User: The target is Stage VI sporulation protein F from the Terrabacteria group, possibly just one domain: MADSSWNNPKMKNIDPRKLAVLMELVKEAQGKPIDKLIPLILSANKKLQAQNLSFTKDESEVLIEILTKNMSPKERARFEMLRKLMSGK

The starting binder is a nanobody: QVQLQESGGGLVQAGGSLRLSCAASERLSSSLGRGWYRQAPGKEREFVATINIFGRIDYADSVKGRFTISRDNAKNTVYLQMNSLKPEDTAVYYCAALELREGEIKNYWGQGTQVTVSS

Structure prediction before any mutation:
């Protein structure tokens, strides 16, 4: 972490409290199957809600990338179809 | 706004069973996961069970083999079948939904239902 800076433009203006929760979630999610990730995300979101914070679209995209990285090709195809339906309306 | 409402709580003797229901006020077709958490007096809210968008299920170790989560998408409802109940299962049980709405991940909670297991 000390050797990697957040050069992602989407993360430069993030609330430090949200960044801390996201970084912990990314660390905890490594190597875990998708069935373990949903509880982690629910818990992370609850921590933010307790502080009157929520994930924006940019932060949600990071969470979605974490989820899709651990999906099978079939699951990913179904999820991407669902995402298109949600974004169309 | 999505509203979640739990039902089916109550008082039961140890070894007994209860079935909780969590109805959503609208169809949650964009749900990434539905689940159950519980909070005993003086303790933090703890994970109990989840079922994700693909039907994969996760349980807390303390309830594996005794609790079963299921869902009925046609009724927008998630269930928690609780068997072999123990006094340590006494808590307020909350249902939760993790939604992807307009590109944002949102978390919804019900108001909770009391489960009391007497010895």
């Amino acid at each position: 972490m000390a050797d990697s800076s957040w050069n992602n433009p989407k993360m430069k203006n993030i609330d430090p409290r949200k960044l801390a929760v996201l970084m912990e979630l990314v660390k905890e999610a490594q190597g875990k199957p998708i069935d373990k990730l949903i509880p982690l995300i629910l818990s992370a979101n609850k921590k933010l809600q307790a502080q009157n914070l929520s994930f924006t679209k940019d932060e949600s995209e990071v969470l979605i990338e974490i989820l899709t990285k651990n999906m099978s090709p079939k699951e990913r195809a179904r999820f991407e179809m669902l995402r298109k339906l949600m974004s169309g309306k | 706004q999505v509203q979640l409402q739990e039902s089916g709580g109550g008082l039961v003797q140890a070894g007994g069973s209860l079935r909780l229901s969590c109805a959503a006020s609208e169809r949650l077709s964009s749900s990434l996961g539905r689940g159950w958490y519980r909070q005993a007096p003086g303790k933090e809210r703890e994970f109990v069970a989840t079922i994700n968008i693909f039907g994969r299920i996760d349980y807390a170790d303390s309830v594996k083999g005794r609790f079963t989560i299921s869902r009925d998408n046609a009724k927008n409802t998630v269930y928690l079948q609780m068997n072999s109940l123990k006094p340590e299962d006494t808590a307020v049980y909350y249902c939760a939904a993790l939604e992807l709405r307009e590109g944002e991940i949102k978390n919804y909670w019900g108001q909770g239902t009391q489960v009391t297991v007497s010895s």

Where do they meet?

Reply: The nanobody covers a largely helical surface, where the target's hydrophobic Ile34, Pro39, Leu42 and Met86 lie among polar residues such as Asn45, Lys46 and Ser60. All three binder CDR loops take part, along with some framework. Numbering is sequential along each chain, without an antibody scheme. Every structure and outcome here is a computed prediction, untested by experiment.

User: In the first trial, the starting design is the reference. Its CDR3 residue Leu98 rests against target Ile41 and Leu42. Is L98K likely to reinforce the interaction?

Reply: No, it is predicted to undermine it severely. No reliable pose emerges, probably because a charged lysine is costly to bury against two hydrophobic side chains.

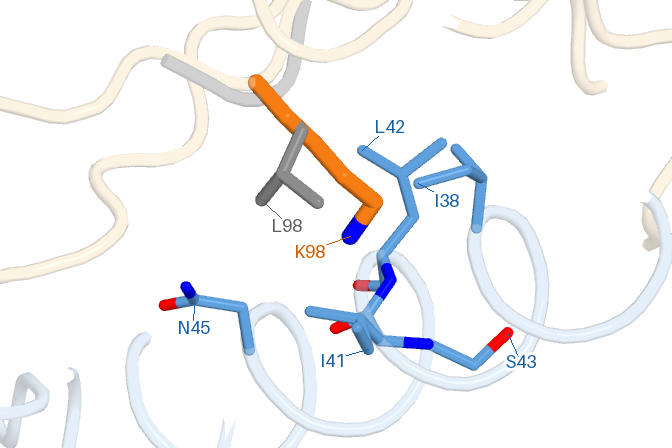
L98K on the reference pose, with the old side chain gray, the new one orange and target residues, including Ile41 and Leu42, blue. The close-ups each come from a single predicted structure, whose polar contacts are dashed; the text goes by what most predictions agree on, which may be fewer bonds.

User: Binder Asn107 touches target Asn45 and hydrogen-bonds to the Leu42 backbone, while its own backbone bonds to Gln49. Does N107Y make the association less stable?

Reply: Yes, the modelled association becomes far less stable. The binder cannot be placed with confidence; a bulky ring may not fit where the small amide makes its hydrogen bond.

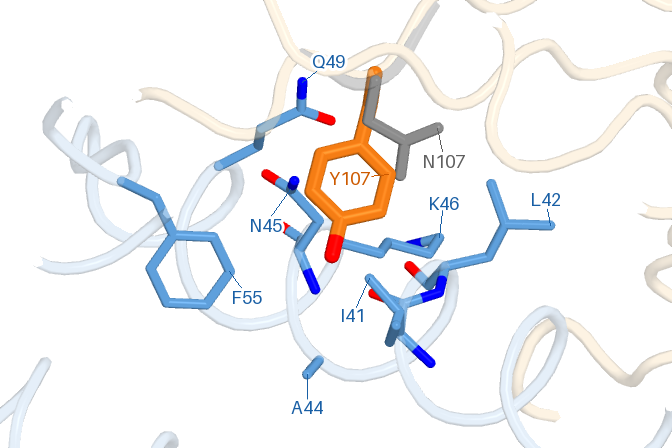
N107Y on the reference pose, near target Leu42, Asn45 and Gln49.

User: Phe54, in CDR2, contacts target Ile34, Met71, Glu75 and Arg78. Is F54Y an upgrade over the reference for binding?

Reply: No, it's a large predicted downgrade. The new contacts are uncertain, but tyrosine adds only a hydroxyl, which may lack room or a hydrogen-bonding partner.

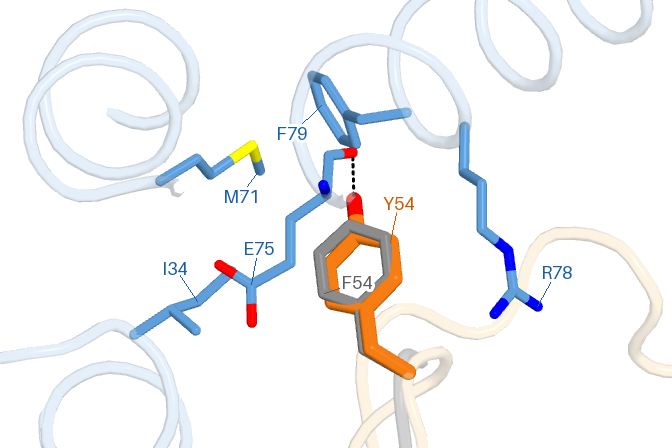
F54Y with target Ile34, Met71, Glu75 and Arg78.

User: Thr50, also in CDR2, lies against target Pro39. Would the T50S variant bind less well than the reference?

Reply: Yes, it is expected to bind less well. Its pose is unresolved. Serine keeps the hydroxyl but lacks the methyl group, which plausibly supplies contact with the proline ring.

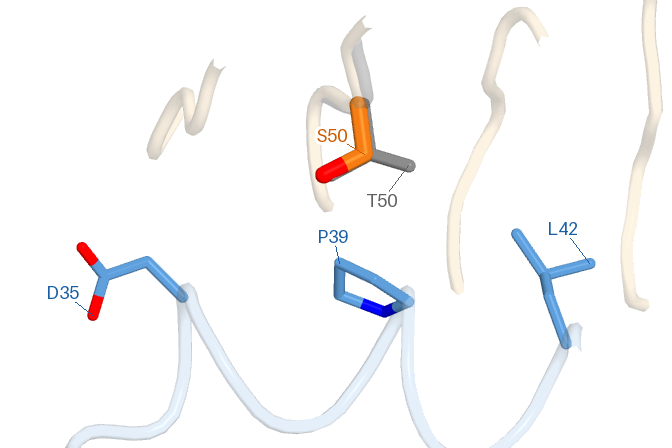
T50S on the reference pose, near target Asp35, Pro39 and Leu42.

User: Is the interaction likely to be reinforced by T50K, at that same contact with target Pro39?

Reply: No, it is predicted to be badly undermined. No convincing arrangement appears. Taken with serine, this suggests that threonine's compact, branched shape suits the spot better than a smaller or a long, charged side chain.

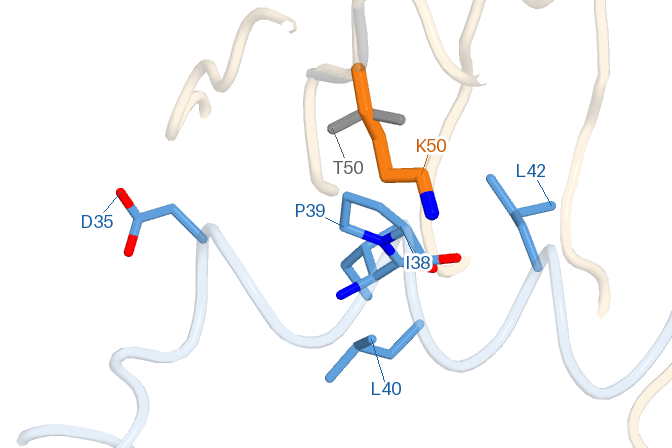
T50K on the reference pose, near target Ile38, Pro39 and Leu42.

User: Asn52 in CDR2 only grazes target Ile34, Asp35 and Ile38. Does N52D make the association less stable?

Reply: No, the computed association becomes more stable, and this variant becomes the reference. Asp52 settles against target Ile38 and the pose shifts. Binder Leu32 trades target Phe79 for Met86, binder Tyr37 leaves Pro39 and Leu42 for Gln49, and binder Phe47 gains Lys46. A carboxylate has no special attraction to isoleucine, so the benefit may come from this rearrangement.

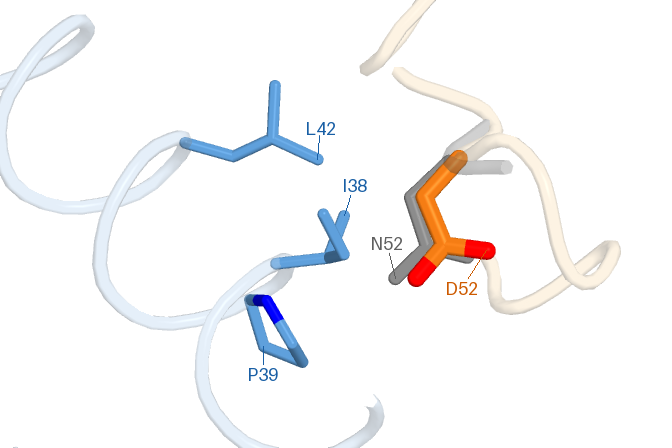
N52D with the old binder laid onto the new pose, near target Ile38, Pro39 and Leu42.

User: With binder Asp52 now against target Ile38, is D52E an upgrade?

Reply: No, it's a steep downgrade in predicted binding. Glu52 reaches target Leu42 and the pose moves again. Binder Leu32 and Leu100 both lose target Met86, and binder Arg56 loses a hydrogen bond to the target's Asp35 backbone. The charge is unchanged, so the extra length is the likely cause.

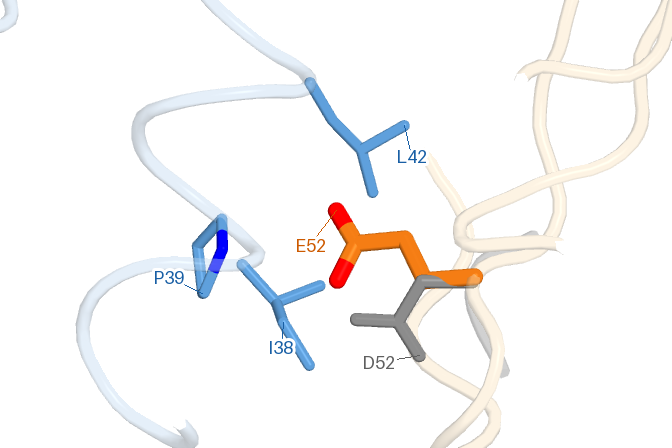
D52E with target Ile38, Pro39 and Leu42.

User: In the reference, CDR2's Arg56 makes that bond to Asp35 and leans on target Pro39. Would the R56K variant bind less well?

Reply: Yes, much less well in the prediction, and without a dependable pose. Keeping a positive charge here is apparently not enough.

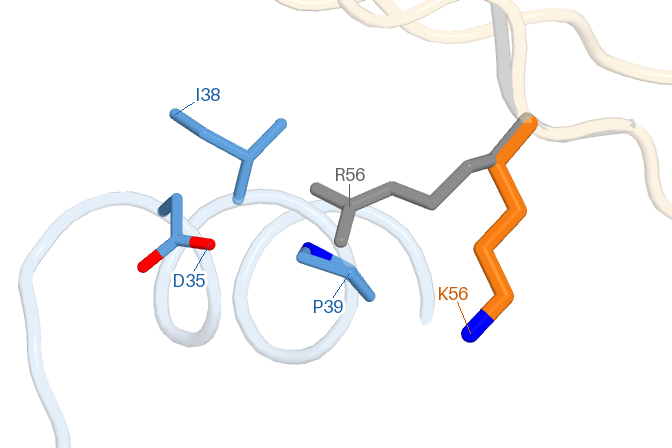
R56K on the reference pose, near target Asp35, Ile38 and Pro39.

User: Gly33 in CDR1 just brushes target Leu42. Is G33V likely to reinforce the interaction?

Reply: No, the modelled interaction is greatly weakened, and the binder's placement is unclear. Valine may crowd the interface or disfavor a backbone shape that glycine allows.

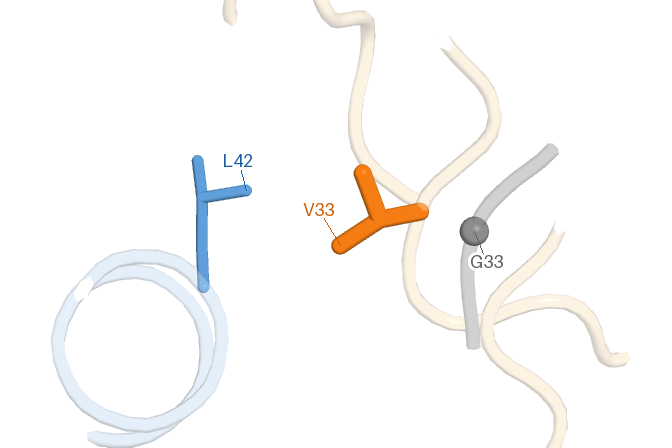
G33V beside target Leu42.

User: Back at binder Arg56, which contacts target Asp35 and Pro39, does R56N destabilize the association?

Reply: Yes, predicted stability falls sharply. Asparagine can donate hydrogen bonds too, but that seems insufficient, and there is no trustworthy pose to show why.

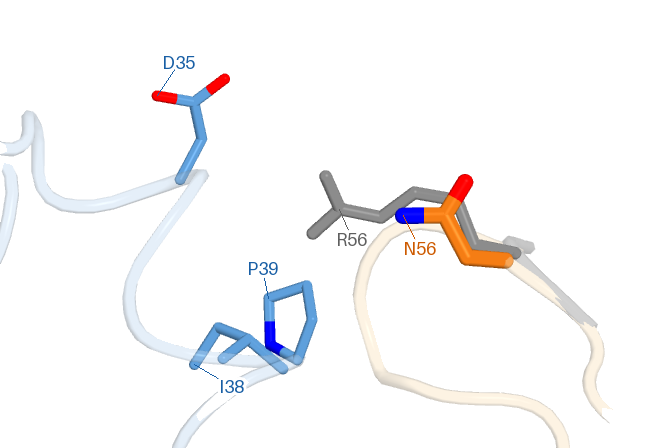
R56N on the reference pose, near target Asp35, Ile38 and Pro39.

User: Ile105 in CDR3 nestles against target Phe55, Ser60 and Ile64, and its backbone hydrogen-bonds to Ser60. Is I105H an upgrade?

Reply: No, it's a major computed downgrade, with no settled pose. A flat, polar imidazole probably fits this partly hydrophobic patch less well than a branched hydrocarbon.

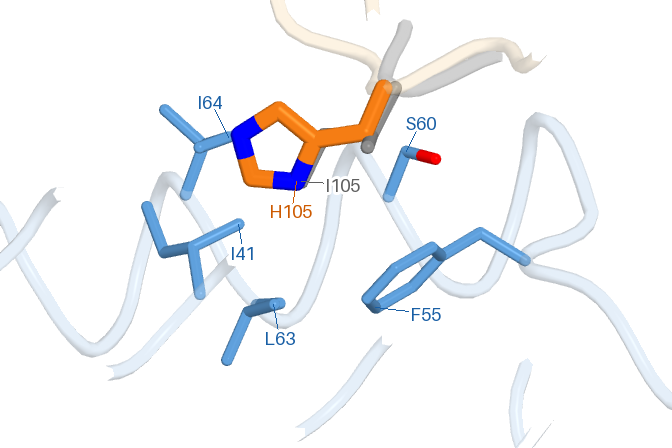
I105H on the reference pose, near target Phe55, Ser60 and Ile64.

User: Binder Leu98 now sits against target Leu42 and Asn45. Would the L98R variant bind less well than the reference?

Reply: Yes, it is expected to bind far less well. Its contacts cannot be assigned reliably, but arginine echoes lysine, suggesting that long, positive side chains suit neither pose.

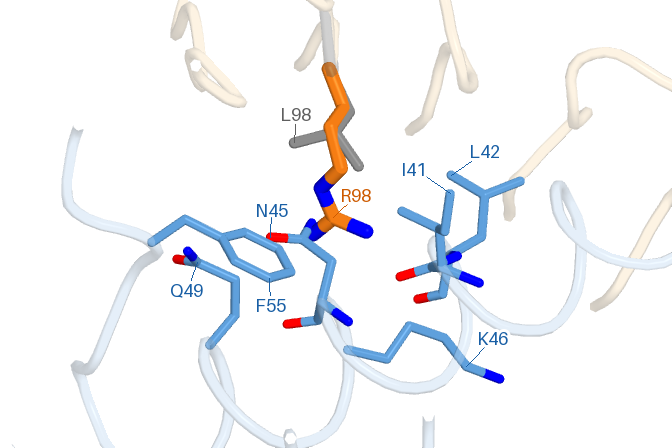
L98R on the reference pose, near target Leu42, Asn45 and Lys46.

User: Is the interaction likely to be reinforced by I105D, replacing the isoleucine that meets target Phe55, Ser60 and Ile64?

Reply: No, it is predicted to be heavily undermined, leaving the pose in doubt. As with histidine, lost hydrophobic contact is a plausible cause, here compounded by the cost of stripping water from a charge.

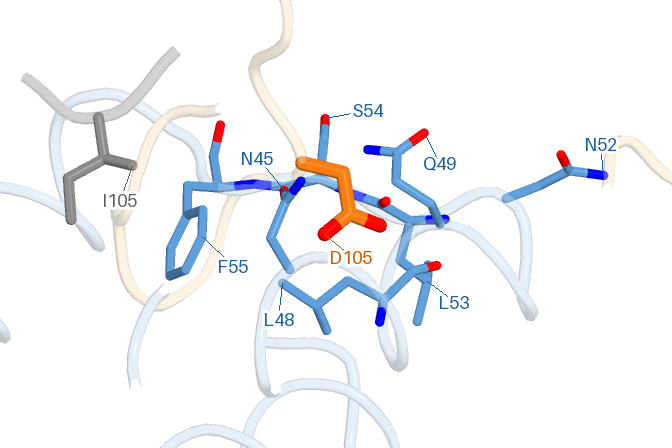
I105D on the reference pose, near target Asn45, Gln49 and Phe55.

User: Glu99 in CDR3 has only marginal contact with target Met86. Does E99T make the association less stable?

Reply: No, the modelled association becomes more stable, so E99T joins N52D in the reference. Thr99 makes no consistent target contact. Elsewhere, binder Phe54 gains target Leu82, while binder Ile105 loses Ile64. The effect may be indirect, through loop shape or charge; the contacts don't settle it.

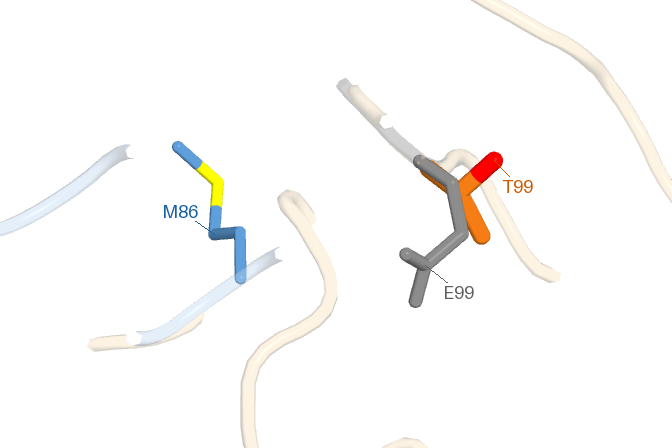
E99T with target Met86.

User: Leu32 in CDR1 touches target Ile38 and Met86. Is L32Y an upgrade over this reference?

Reply: No, it's a large downgrade in expected binding. No clear pose results, and the larger, rigid ring may be too much for the space leucine fills.

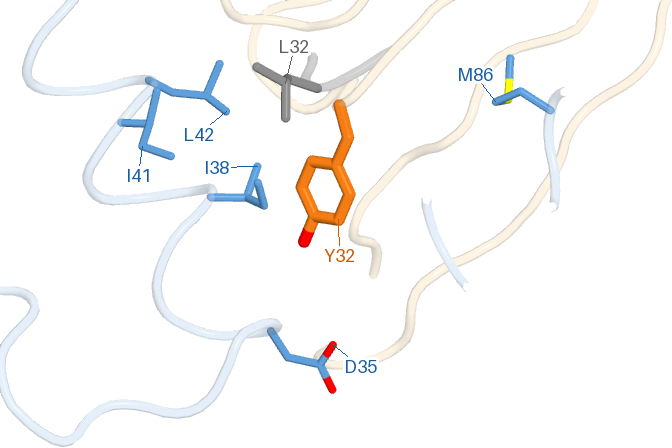
L32Y with target Ile38, Leu42 and Met86.

User: Binder Arg56 still bonds to the target's Asp35 backbone and rests on Pro39. Would the R56S variant bind less well?

Reply: No, it is predicted to bind better, and the change is kept. Ser56 hardly reaches target Pro39, but binder Asp52 gains target Leu42 and binder Phe54 gains Ile34. A very small residue may let CDR2 settle closer in a way lysine and asparagine cannot, although those variants lack E99T, so the comparison is imperfect.

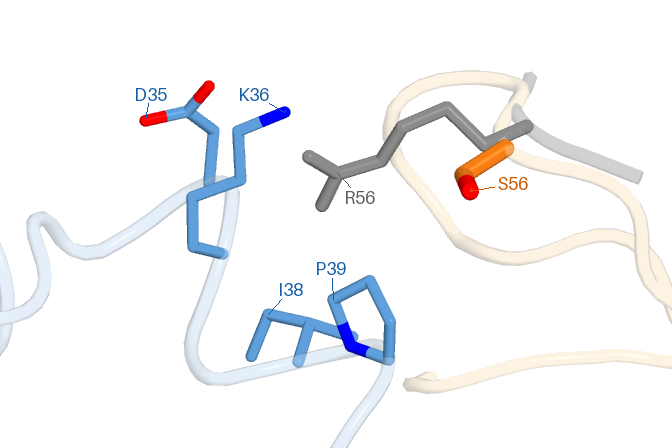
R56S with target Asp35, Lys36, Ile38 and Pro39.

User: Which design comes out best overall?

Reply: The one carrying N52D, R56S and E99T, predicted to bind far better than the start and with a confidently modelled interface: QVQLQESGGGLVQAGGSLRLSCAASERLSSSLGRGWYRQAPGKEREFVATIDIFGSIDYADSVKGRFTISRDNAKNTVYLQMNSLKPEDTAVYYCAALTLREGEIKNYWGQGTQVTVSS

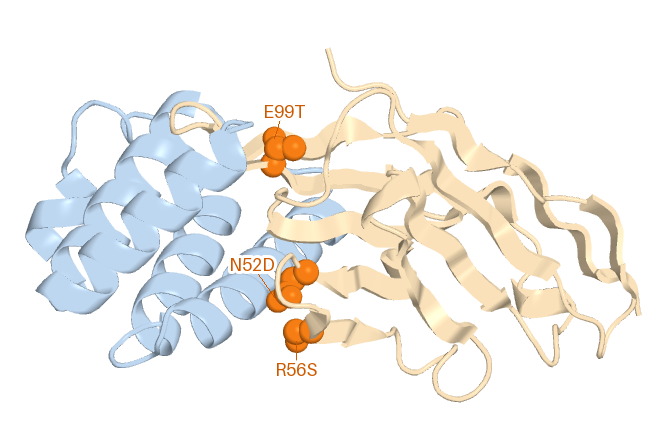
The whole complex, with the target pale blue, the binder pale orange and the side chains changed by N52D, R56S and E99T as orange spheres.

User: What does this target want from a binder?

Reply: The predictions favor closely fitting hydrophobic side chains on its helices. Binder Leu32 and Ile53 cover target Ile38 and Met86, binder Phe54 meets Ile34, Ile38 and Leu82, and binder Leu98 lies on Leu42. Further along CDR3, Leu100 reaches target Ile64 and Met86, and Ile105 meets target Phe55 and Ser60.

Polar contacts accompany these: binder Asn107 hydrogen-bonds to target Asn45, and binder Asp58 forms a salt bridge with target Lys46. No trial varies Ile53, Asp58 or Leu100, so their roles rest on modelled contacts alone.

Nearby binder positions favor compact residues: glycine at 33, threonine at 50 and 99, aspartate at 52 and serine at 56. The predictions argue against positive charge at 50 or 98, histidine or aspartate at 105, and tyrosine at 32 or 107. Even conservative changes call for care, since F54Y, D52E and R56K each sharply weaken predicted binding in the design where they are tried.